The target is a small protein containing a DUF1330 domain. The site considered here is a helical face together with the neighboring strands, and it offers both nonpolar and charged side chains.

Target sequence: MSKAYWVSCYREISDPKKYASYIQLAIPAIAAGGGVFLARDVAAYAYEDGQQDRTIIIEFPDLESARATHDGEAYAAALEALGDGAVRDIRLVGGVSQA

The binder is a nanobody with this starting sequence: QVQLVESGGGLVQAGDSLRLSCAASGRTFSIMITAWFRQAPGKEREFVAAILSNNGRTYYADSVRGRFTISKDNAKNTVNLRMNSLKSEDTAIYYCAATFNDDDVTLSEADVYPYWGQGTQVTVSS

Predicted structure:
Amino acid sequence: MSKAYWVSCYREISDPKKYASYIQLAIPAIAAGGGVFLARDVAAYAYEDGQQDRTIIIEFPDLESARATHDGEAYAAALEALGDGAVRDIRLVGGVSQA
Amino acid sequence: QVQLVESGGGLVQAGDSLRLSCAASGRTFSIMITAWFRQAPGKEREFVAAILSNNGRTYYADSVRGRFTISKDNAKNTVNLRMNSLKSEDTAIYYCAATFNDDDVTLSEADVYPYWGQGTQVTVSS
Repeated sequence: MSKAYWVSCYREISDPKKYASYIQLAIPAIAAGGGVFLARDVAAYAYEDGQQDRTIIIEFPDLESARATHDGEAYAAALEALGDGAVRDIRLVGGVSQA
Repeated sequence: QVQLVESGGGLVQAGDSLRLSCAASGRTFSIMITAWFRQAPGKEREFVAAILSNNGRTYYADSVRGRFTISKDNAKNTVNLRMNSLKSEDTAIYYCAATFNDDDVTLSEADVYPYWGQGTQVTVSS
């Protein structure tokens, strides 16, 4: 099975306390689902419509595990804590197949 | 989830050095900000030092800057506090703490750390 990637591009963090509560719940939930963080920082460069905001790349064993993690109860609790505290563009994408 | 266990405390004399160690469990330790706090009898818990996960940048309370060094070993899942030139004022219970926060704005505030060790006693006699 090909690896899959959870890519999260932040647009705004309007409530730092809700964001902080979210990450304390979200990271354990993601790790439990098999996610491994590959990038977790403010973008060093942004081009075209890109923004120099927090950018997260998480690798999962497969797309099904990434989706199950996102749709699971542990991550749902993180989303509840986040509420309206941030705006993100989150995408789950399958990796390129390897030989 | 994340468990933190301190060690290395003890009784020393003023001017001595001591090294505290904090062992952590779990695979997410490498992306956590980790810190040391201390609490003397009858006083509030105070910030000592922190080390950021992403770039290893270190932060120190003014009272310990130049004397204490925080370091983190992700391969061993440990964070250490090397304490030089100890003073009687350094007598306290020292706590290891950790958070998934990813900025340095509130590192000195205990409220941002959901994971704590049970503490190790350091006593500096004059």

Residues are numbered sequentially along each chain, without an antibody numbering scheme. Every structure and outcome below is a computer prediction, not an experimental measurement.

In the starting model, the target's helical residues Gln24, Ile27 and Pro28 support binder Phe100 in CDR3, while binder Ile31 in CDR1 rests on target Ile27 and Phe37. Nearby, binder Asp102 forms salt bridges with the target's strand residues Arg40 and Arg54. This design is the initial baseline, and each variant is built from and compared with the best design so far.

The first variant combines T28G, N54Y and F100K. Binder Thr28 grazes target Ile27 and Ala31, binder Asn54 lightly contacts target Asp41, and Phe100 fills the patch just described while its backbone hydrogen-bonds to target Arg40. The variant underperforms badly in silico and has no reliable pose. Replacing a ring with a charged chain on a largely nonpolar patch is a plausible cause, but the three mutations cannot be separated.

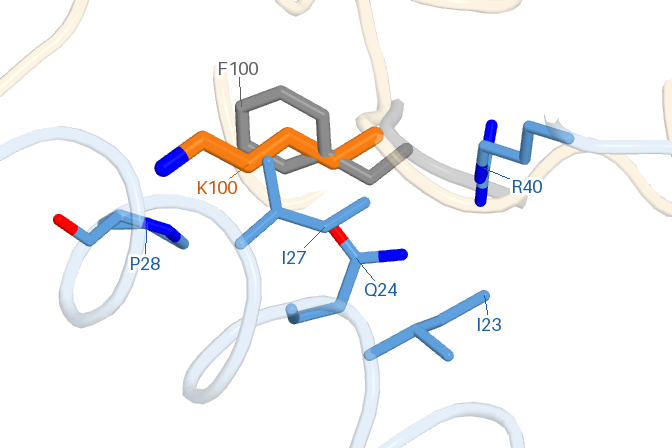
F100K is overlaid on the baseline pose near target Gln24, Ile27 and Pro28, with the old side chain gray, the new one orange and target residues blue. Each close-up shows one of several predicted models, with close polar atoms joined by dashes; a bond that most other predictions lack is treated as absent in the text.

Next, F100Y adds a hydroxyl to the same ring, and N101S shortens the adjacent binder residue, which hydrogen-bonds to target Gln24. The pair is predicted to be neutral. Tyr100 keeps the packing and adds a backbone hydrogen bond to target Gln24, and Ser101 preserves the bond its predecessor made. These conservative replacements appear to do much the same work, and the baseline stands.

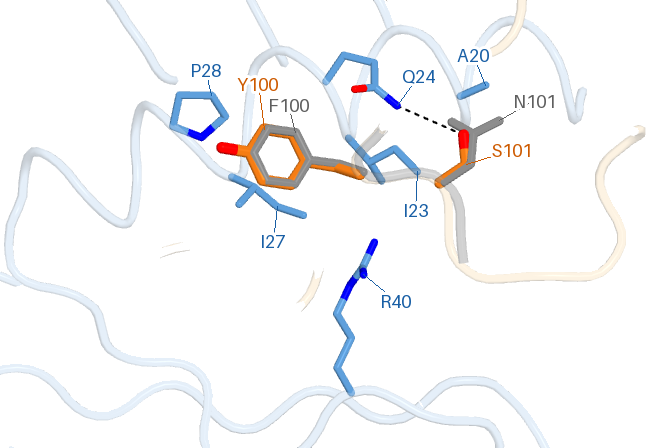
F100Y and N101S are shown with target Ala20, Gln24, Ile27 and Pro28.

F100Y is then joined by R27K and N55R. Binder Arg27 in CDR1 only brushes target Ala31, and Asn55 in CDR2 has no steady partner. Predicted affinity rises, and all three mutations enter the baseline. Tyr100 reproduces the phenylalanine's contacts, while Lys27 and Arg55 make no consistent ones. Binder Asn54 gains a hydrogen bond to the backbone of target Arg40, which may help, although no single mutation can be credited.

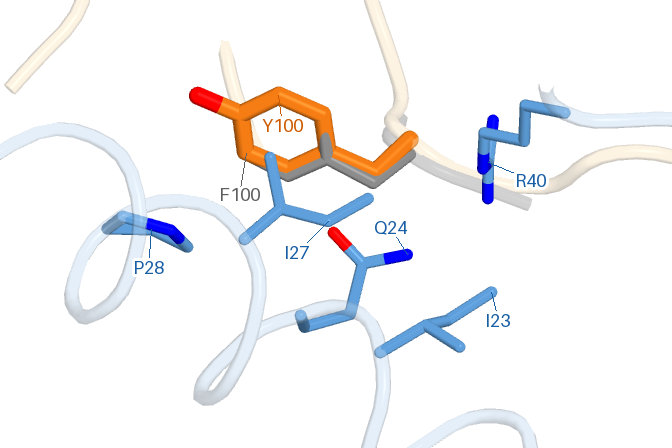
F100Y is shown beside target Gln24, Ile27, Pro28 and Arg40.

The following variant carries I31R, N54D and Y100L. Binder Ile31 and Tyr100 both lie against target Ile27, and binder Asn54 hydrogen-bonds to target Asp41 and the Arg40 backbone. The combination is computed to be strongly unfavorable, and no dependable pose emerges. Each mutation is suspect: arginine brings charge to a hydrophobic contact, aspartate faces another aspartate, and leucine lacks the ring's broad surface.

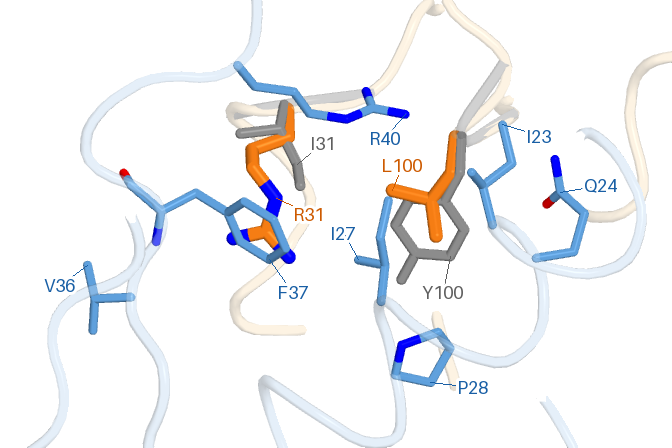
Y100L and I31R are overlaid on the baseline pose near target Ile27, Pro28, Phe37 and Arg40.

F29D and S30F alter adjacent CDR1 residues, neither of which touches the target steadily. This variant comes out ahead in the prediction and becomes the baseline. The pose shifts, and Phe30 settles on target Ile27 and Ala31, while binder Ile31 gives up its packing on Ile27 and Phe37 and binder Thr28 also leaves Ile27. Binder Met32, Asn101 and Asp103 now pack against target Arg40, Ala20 and Tyr19, respectively. A new ring on the nonpolar helix surface is a likely benefit, but Asp29, despite lacking a partner, could contribute by reshaping the loop.

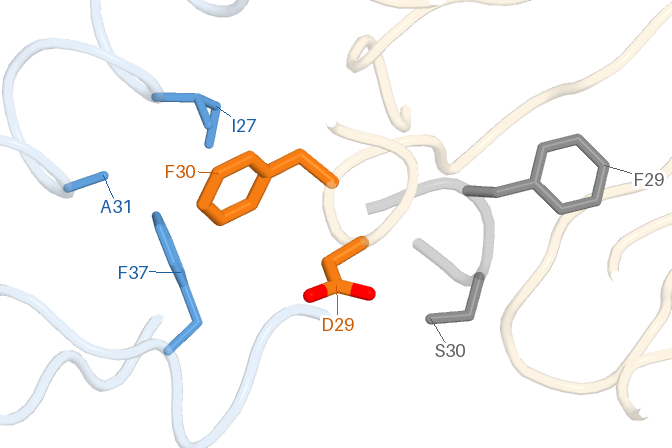
S30F and F29D are shown near target Ile27, Ala31 and Phe37, with the previous binder overlaid on the new pose.

Y100K, made alone, replaces the binder ring lying across target Gln24, Ile27 and Pro28. It is predicted to be strongly deleterious. Lys100 keeps the backbone bond to target Arg40 and still reaches Gln24 and Ile27, but misses Pro28. Binder Phe30 and Met32 also lose their packing on target Ala31 and Arg40. A narrow, charged chain is probably a poor cover for this patch and may be repelled by the nearby arginine.

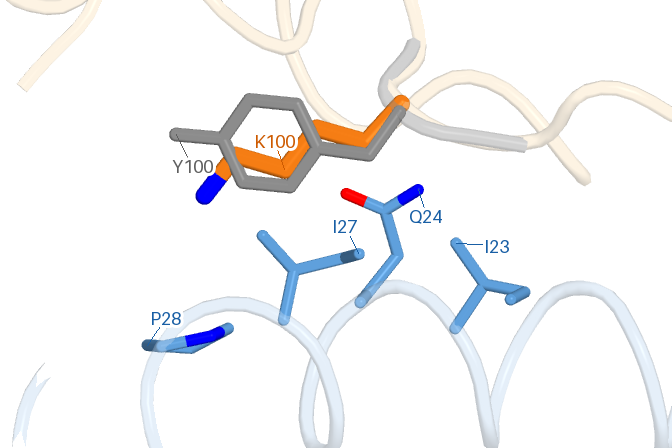
Y100K is shown with target Ile23, Gln24, Ile27 and Pro28.

Further along CDR3, T106V exchanges a hydroxyl for a methyl group on a residue that packs against target Pro16. The variant outperforms the baseline in silico and replaces it. Val106 retains the contact, and binder Phe30 gains a backbone hydrogen bond to target Arg40, although binder Asp103 loses a salt bridge to target Arg54. Since valine and threonine have nearly the same shape, the gain plausibly reflects a better nonpolar match to the proline ring.

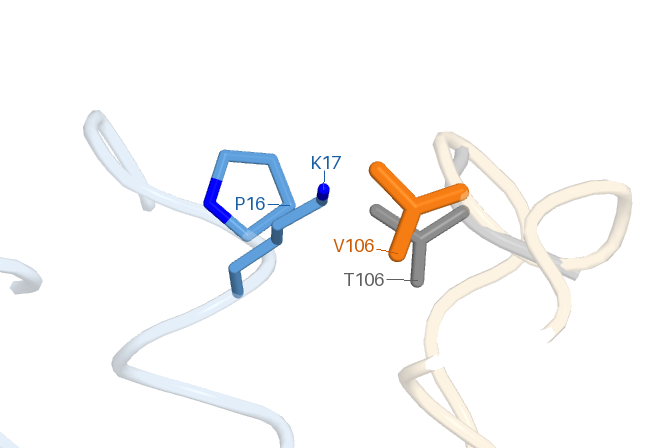
T106V is shown next to target Pro16 and Lys17.

I33A trims a CDR1 side chain that has no steady contact with the target. Predicted affinity falls sharply. Ala33 makes no contact either, but the interface rearranges: a few contacts appear, while binder Phe30 and Asp102 lose their respective backbone bond and packing with target Arg40, and binder Val105 leaves target Pro16. Ile33 may support the binding loops from within the nanobody.

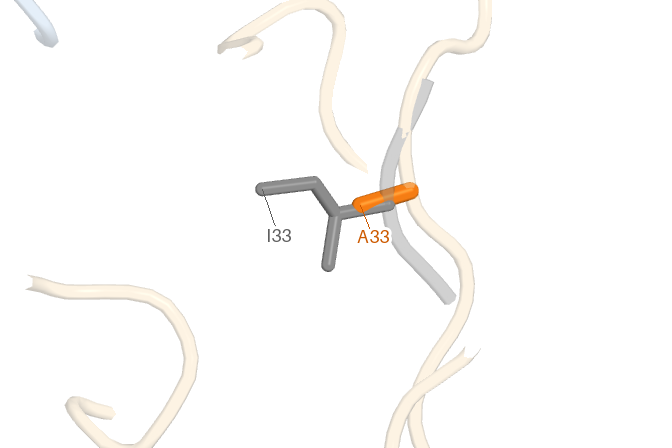
I33A is shown alone, since no target residue is close enough to be drawn.

N101S is now made by itself, at a binder position that packs on target Ala20. The prediction is essentially unchanged, so the baseline keeps asparagine. Ser101 touches target Ala20 and Ile23, and gains and losses elsewhere seem to cancel. For example, binder Phe30 trades target Ala31 for Phe37. Either compact polar residue appears to fit.

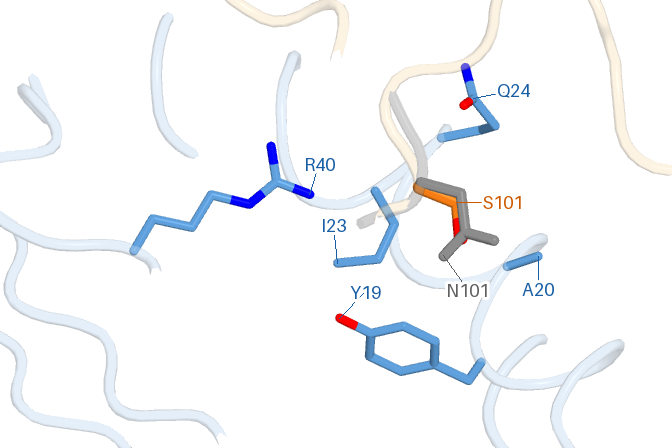
N101S is shown among target Tyr19, Ala20, Ile23 and Gln24.

Another variant pairs N101S with V112L, changing two CDR3 residues that both rest on target Ala20. It comes out far behind in the prediction. Ser101 stays on Ala20, but Leu112 lies against target Pro16 and Lys17 instead. Binder Phe30 and Asn54 lose hydrogen bonds to target Arg40 and Asp41, and binder Asp102 no longer packs on target Tyr19. Because N101S alone is neutral, suspicion falls on the leucine, which may be too long for the space over Ala20.

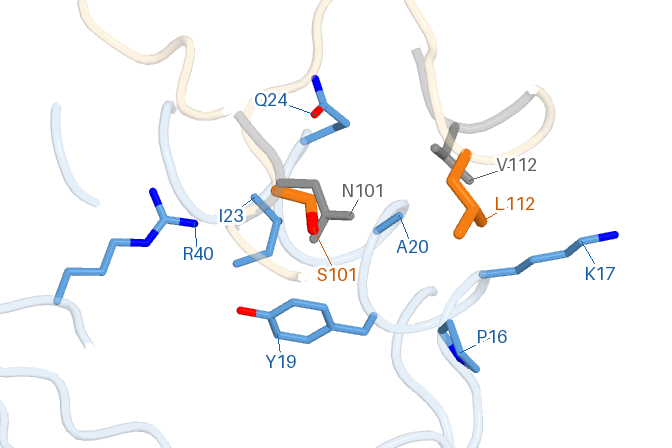
N101S and V112L are shown with target Pro16, Lys17 and Ala20.

The same two mutations are then combined with S53W, at a CDR2 position with no stable target contact. This variant also underperforms by a wide margin in silico. Trp53 finds no partner, and Leu112 again leaves target Ala20 for Lys17. Binder Tyr100 loses target Pro28, and binder Phe30 and Asp102 each lose a contact with target Arg40. The large added ring offers no evident rescue, though its own effect is unresolved.

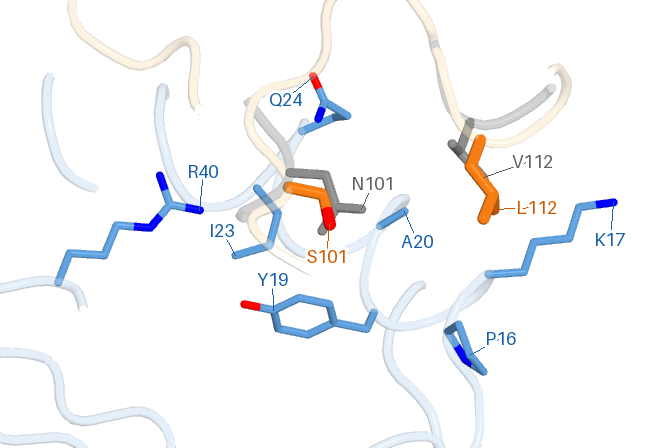
N101S and V112L, from the variant that includes S53W, are shown near target Lys17, Ala20 and Gln24.

Y100T puts a small, uncharged residue in place of the binder ring that spans target Gln24, Ile27 and Pro28. The mutation is computed to be highly unfavorable. Thr100 retains only the backbone bond to target Arg40, and new contacts elsewhere do not compensate. Lysine's charge is therefore unlikely to be the whole problem at this position, since losing the broad packing surface appears costly in itself.

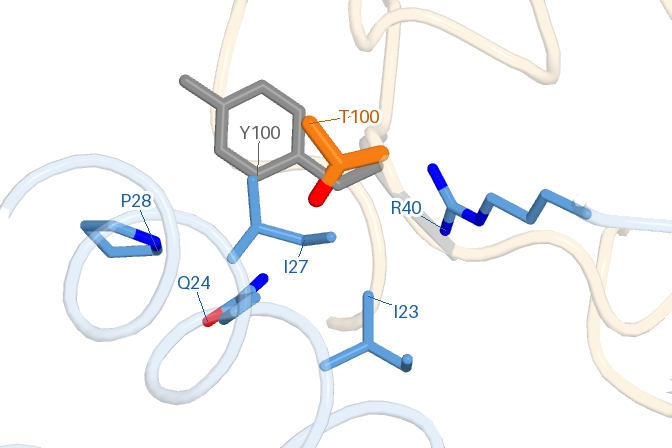
Y100T is shown facing target Gln24, Ile27, Pro28 and Arg40.

T28A accompanies V112L in the next variant. Binder Thr28 no longer has a steady partner, whereas Val112 sits on target Ala20. Predicted affinity falls, though less steeply than with the earlier V112L combinations. Ala28 stays out of contact, and Leu112 moves to target Lys17, whose salt bridge with binder Glu109 disappears. A new salt bridge between binder Arg57 and target Asp41 may offset part of the loss.

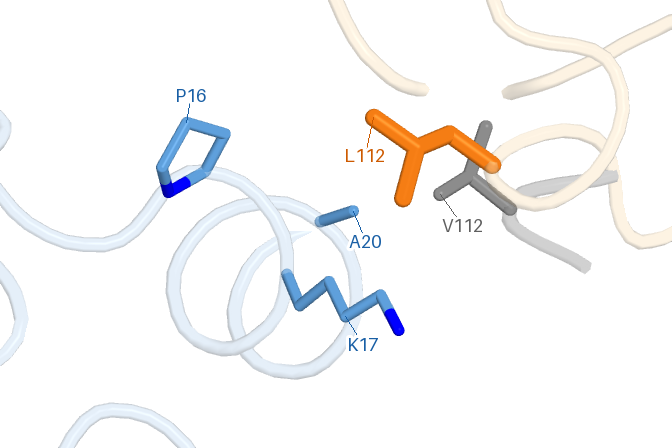
V112L is shown with target Pro16, Lys17 and Ala20.

D102K and V106K introduce two positive charges into CDR3. Binder Asp102 pairs with target Arg40 and Arg54 and hydrogen-bonds to target Tyr19, while Val106 covers target Pro16. The variant is predicted to be severely deleterious, and its placement on the target is uncertain. Charge reversal beside two arginines is the obvious suspect, but the loss of a nonpolar partner for the proline may matter too.

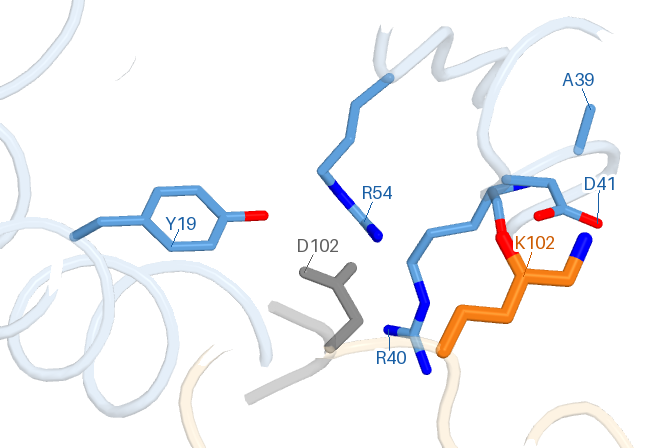
D102K is shown near target Tyr19, Arg40, Asp41 and Arg54.

I33A, S53W and N101S are next made together. Of the three original binder residues, only Asn101 has a steady contact, with target Ala20. The variant trails the baseline by a large margin in the prediction. Ser101 keeps that contact and the other two still make none, but binder Asp102 loses its salt bridge and packing with target Arg40, and binder Tyr100 slips off target Pro28. I33A, being deleterious alone, could account for the result.

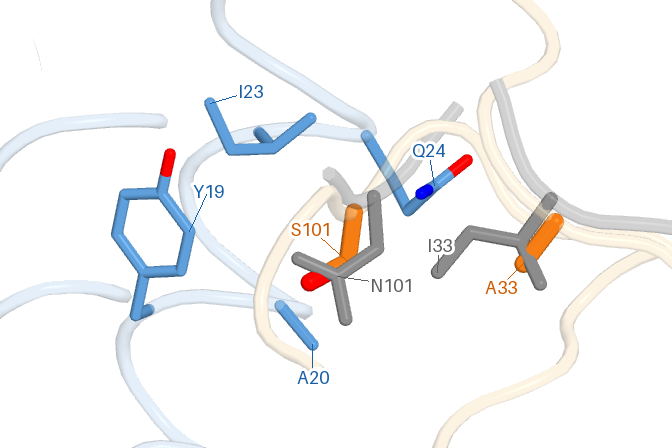
N101S and I33A are shown with target Tyr19, Ala20, Ile23 and Gln24.

A further variant contains T34V, L52R and V112L. Binder Thr34 in CDR1 and Leu52 in CDR2 lack steady target contacts, and Val112 packs on target Ala20. The computed outcome is markedly unfavorable. Val34 and Arg52 gain no partners, Leu112 once more lies on target Lys17, and binder Val106 and Asp102 lose packing on target Pro16 and Tyr19. V112L is never tested alone, but every variant carrying it loses that position's Ala20 contact and underperforms.

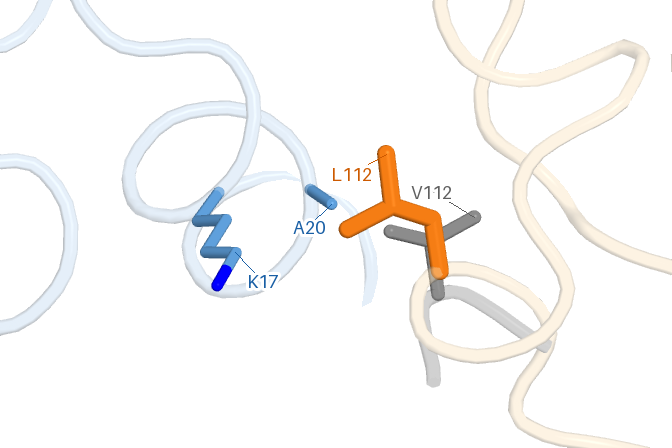
V112L is shown beside target Lys17 and Ala20.

Y100K is then applied to the baseline containing Val106, again removing the ring from target Gln24, Ile27 and Pro28. Predicted affinity drops steeply, and this time no trustworthy pose is found. The valine evidently cannot make up for the missing aromatic contact.

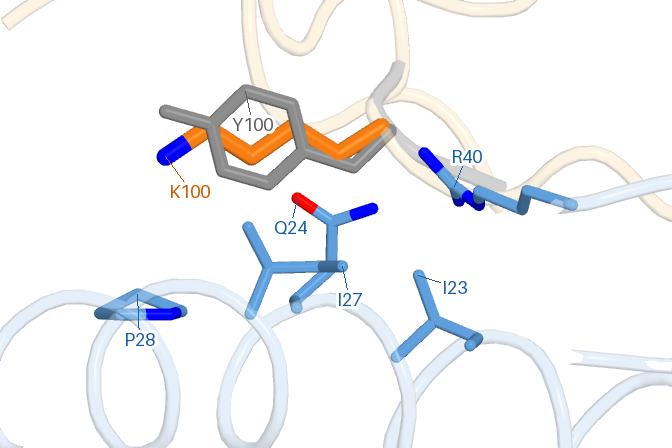
Y100K is overlaid on the baseline pose near target Gln24, Ile27, Pro28 and Arg40.

N101R places a long, cationic side chain where binder Asn101 meets target Ala20. The variant comes out far behind in the prediction, without a well-defined pose. Since serine is tolerated, arginine probably either crowds the helix or brings positive charge too close to target Arg40.

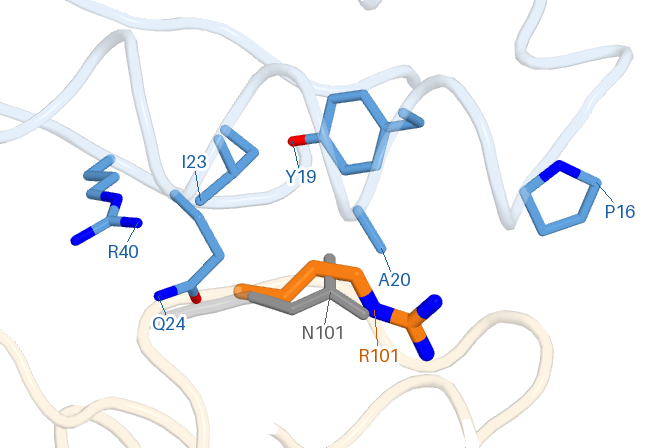
N101R is shown among target Tyr19, Ala20, Ile23 and Arg40.

D102N removes the charge but keeps the shape of the binder residue that engages target Tyr19, Arg40 and Arg54. The mutation is predicted to be deleterious. Asn102 preserves the hydrogen bond and packing with Tyr19 and the backbone bond to Arg54, but loses its salt bridges and packing with both arginines. Binder Asp103 picks up a salt bridge to target Arg54, perhaps softening the loss. The comparison suggests that the negative charge at position 102 contributes in its own right.

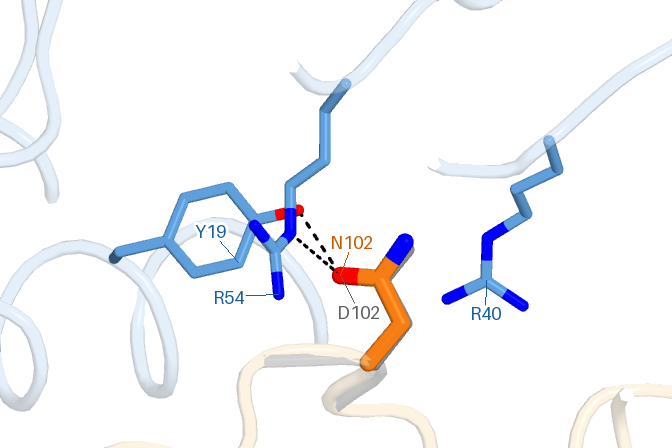
D102N is shown with target Tyr19, Arg40 and Arg54.

The best design overall is the baseline established by T106V, which carries R27K, F29D, S30F, N55R, F100Y and T106V. It far outperforms the starting nanobody in silico, although its modelled interface is only moderately confident.

Final sequence: QVQLVESGGGLVQAGDSLRLSCAASGKTDFIMITAWFRQAPGKEREFVAAILSNRGRTYYADSVRGRFTISKDNAKNTVNLRMNSLKSEDTAIYYCAATYNDDDVVLSEADVYPYWGQGTQVTVSS

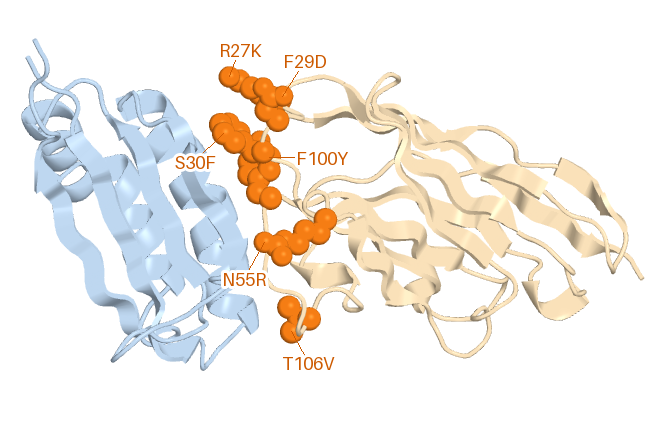
The final complex is shown with the target pale blue, the binder pale orange and the side chains that differ from the start as orange spheres.

Against this target, the predictions favor an aromatic ring, tyrosine or phenylalanine, at binder position 100 to cover target Gln24, Ile27 and Pro28, and an aspartate at binder position 102 to engage target Tyr19, Arg40 and Arg54. Binder Phe30, introduced together with Asp29, extends the nonpolar cover over target Ile27 and Ala31. Valine is preferred to threonine at binder position 106, against target Pro16, and target Ala20 appears to suit compact neighbors: asparagine or serine at binder position 101 and valine at 112. Complementary charges surround this core in the final model, with binder Glu109 and Asp111 at target Lys17 and binder Arg55 at target Asp41, though their individual contributions are untested.

The predictions argue against losing the ring at binder position 100, removing the charge at 102, placing lysine or arginine along positions 100 to 102, and probably enlarging Val112. They also favor keeping binder Ile33, which seems to matter without making any steady contact with the target.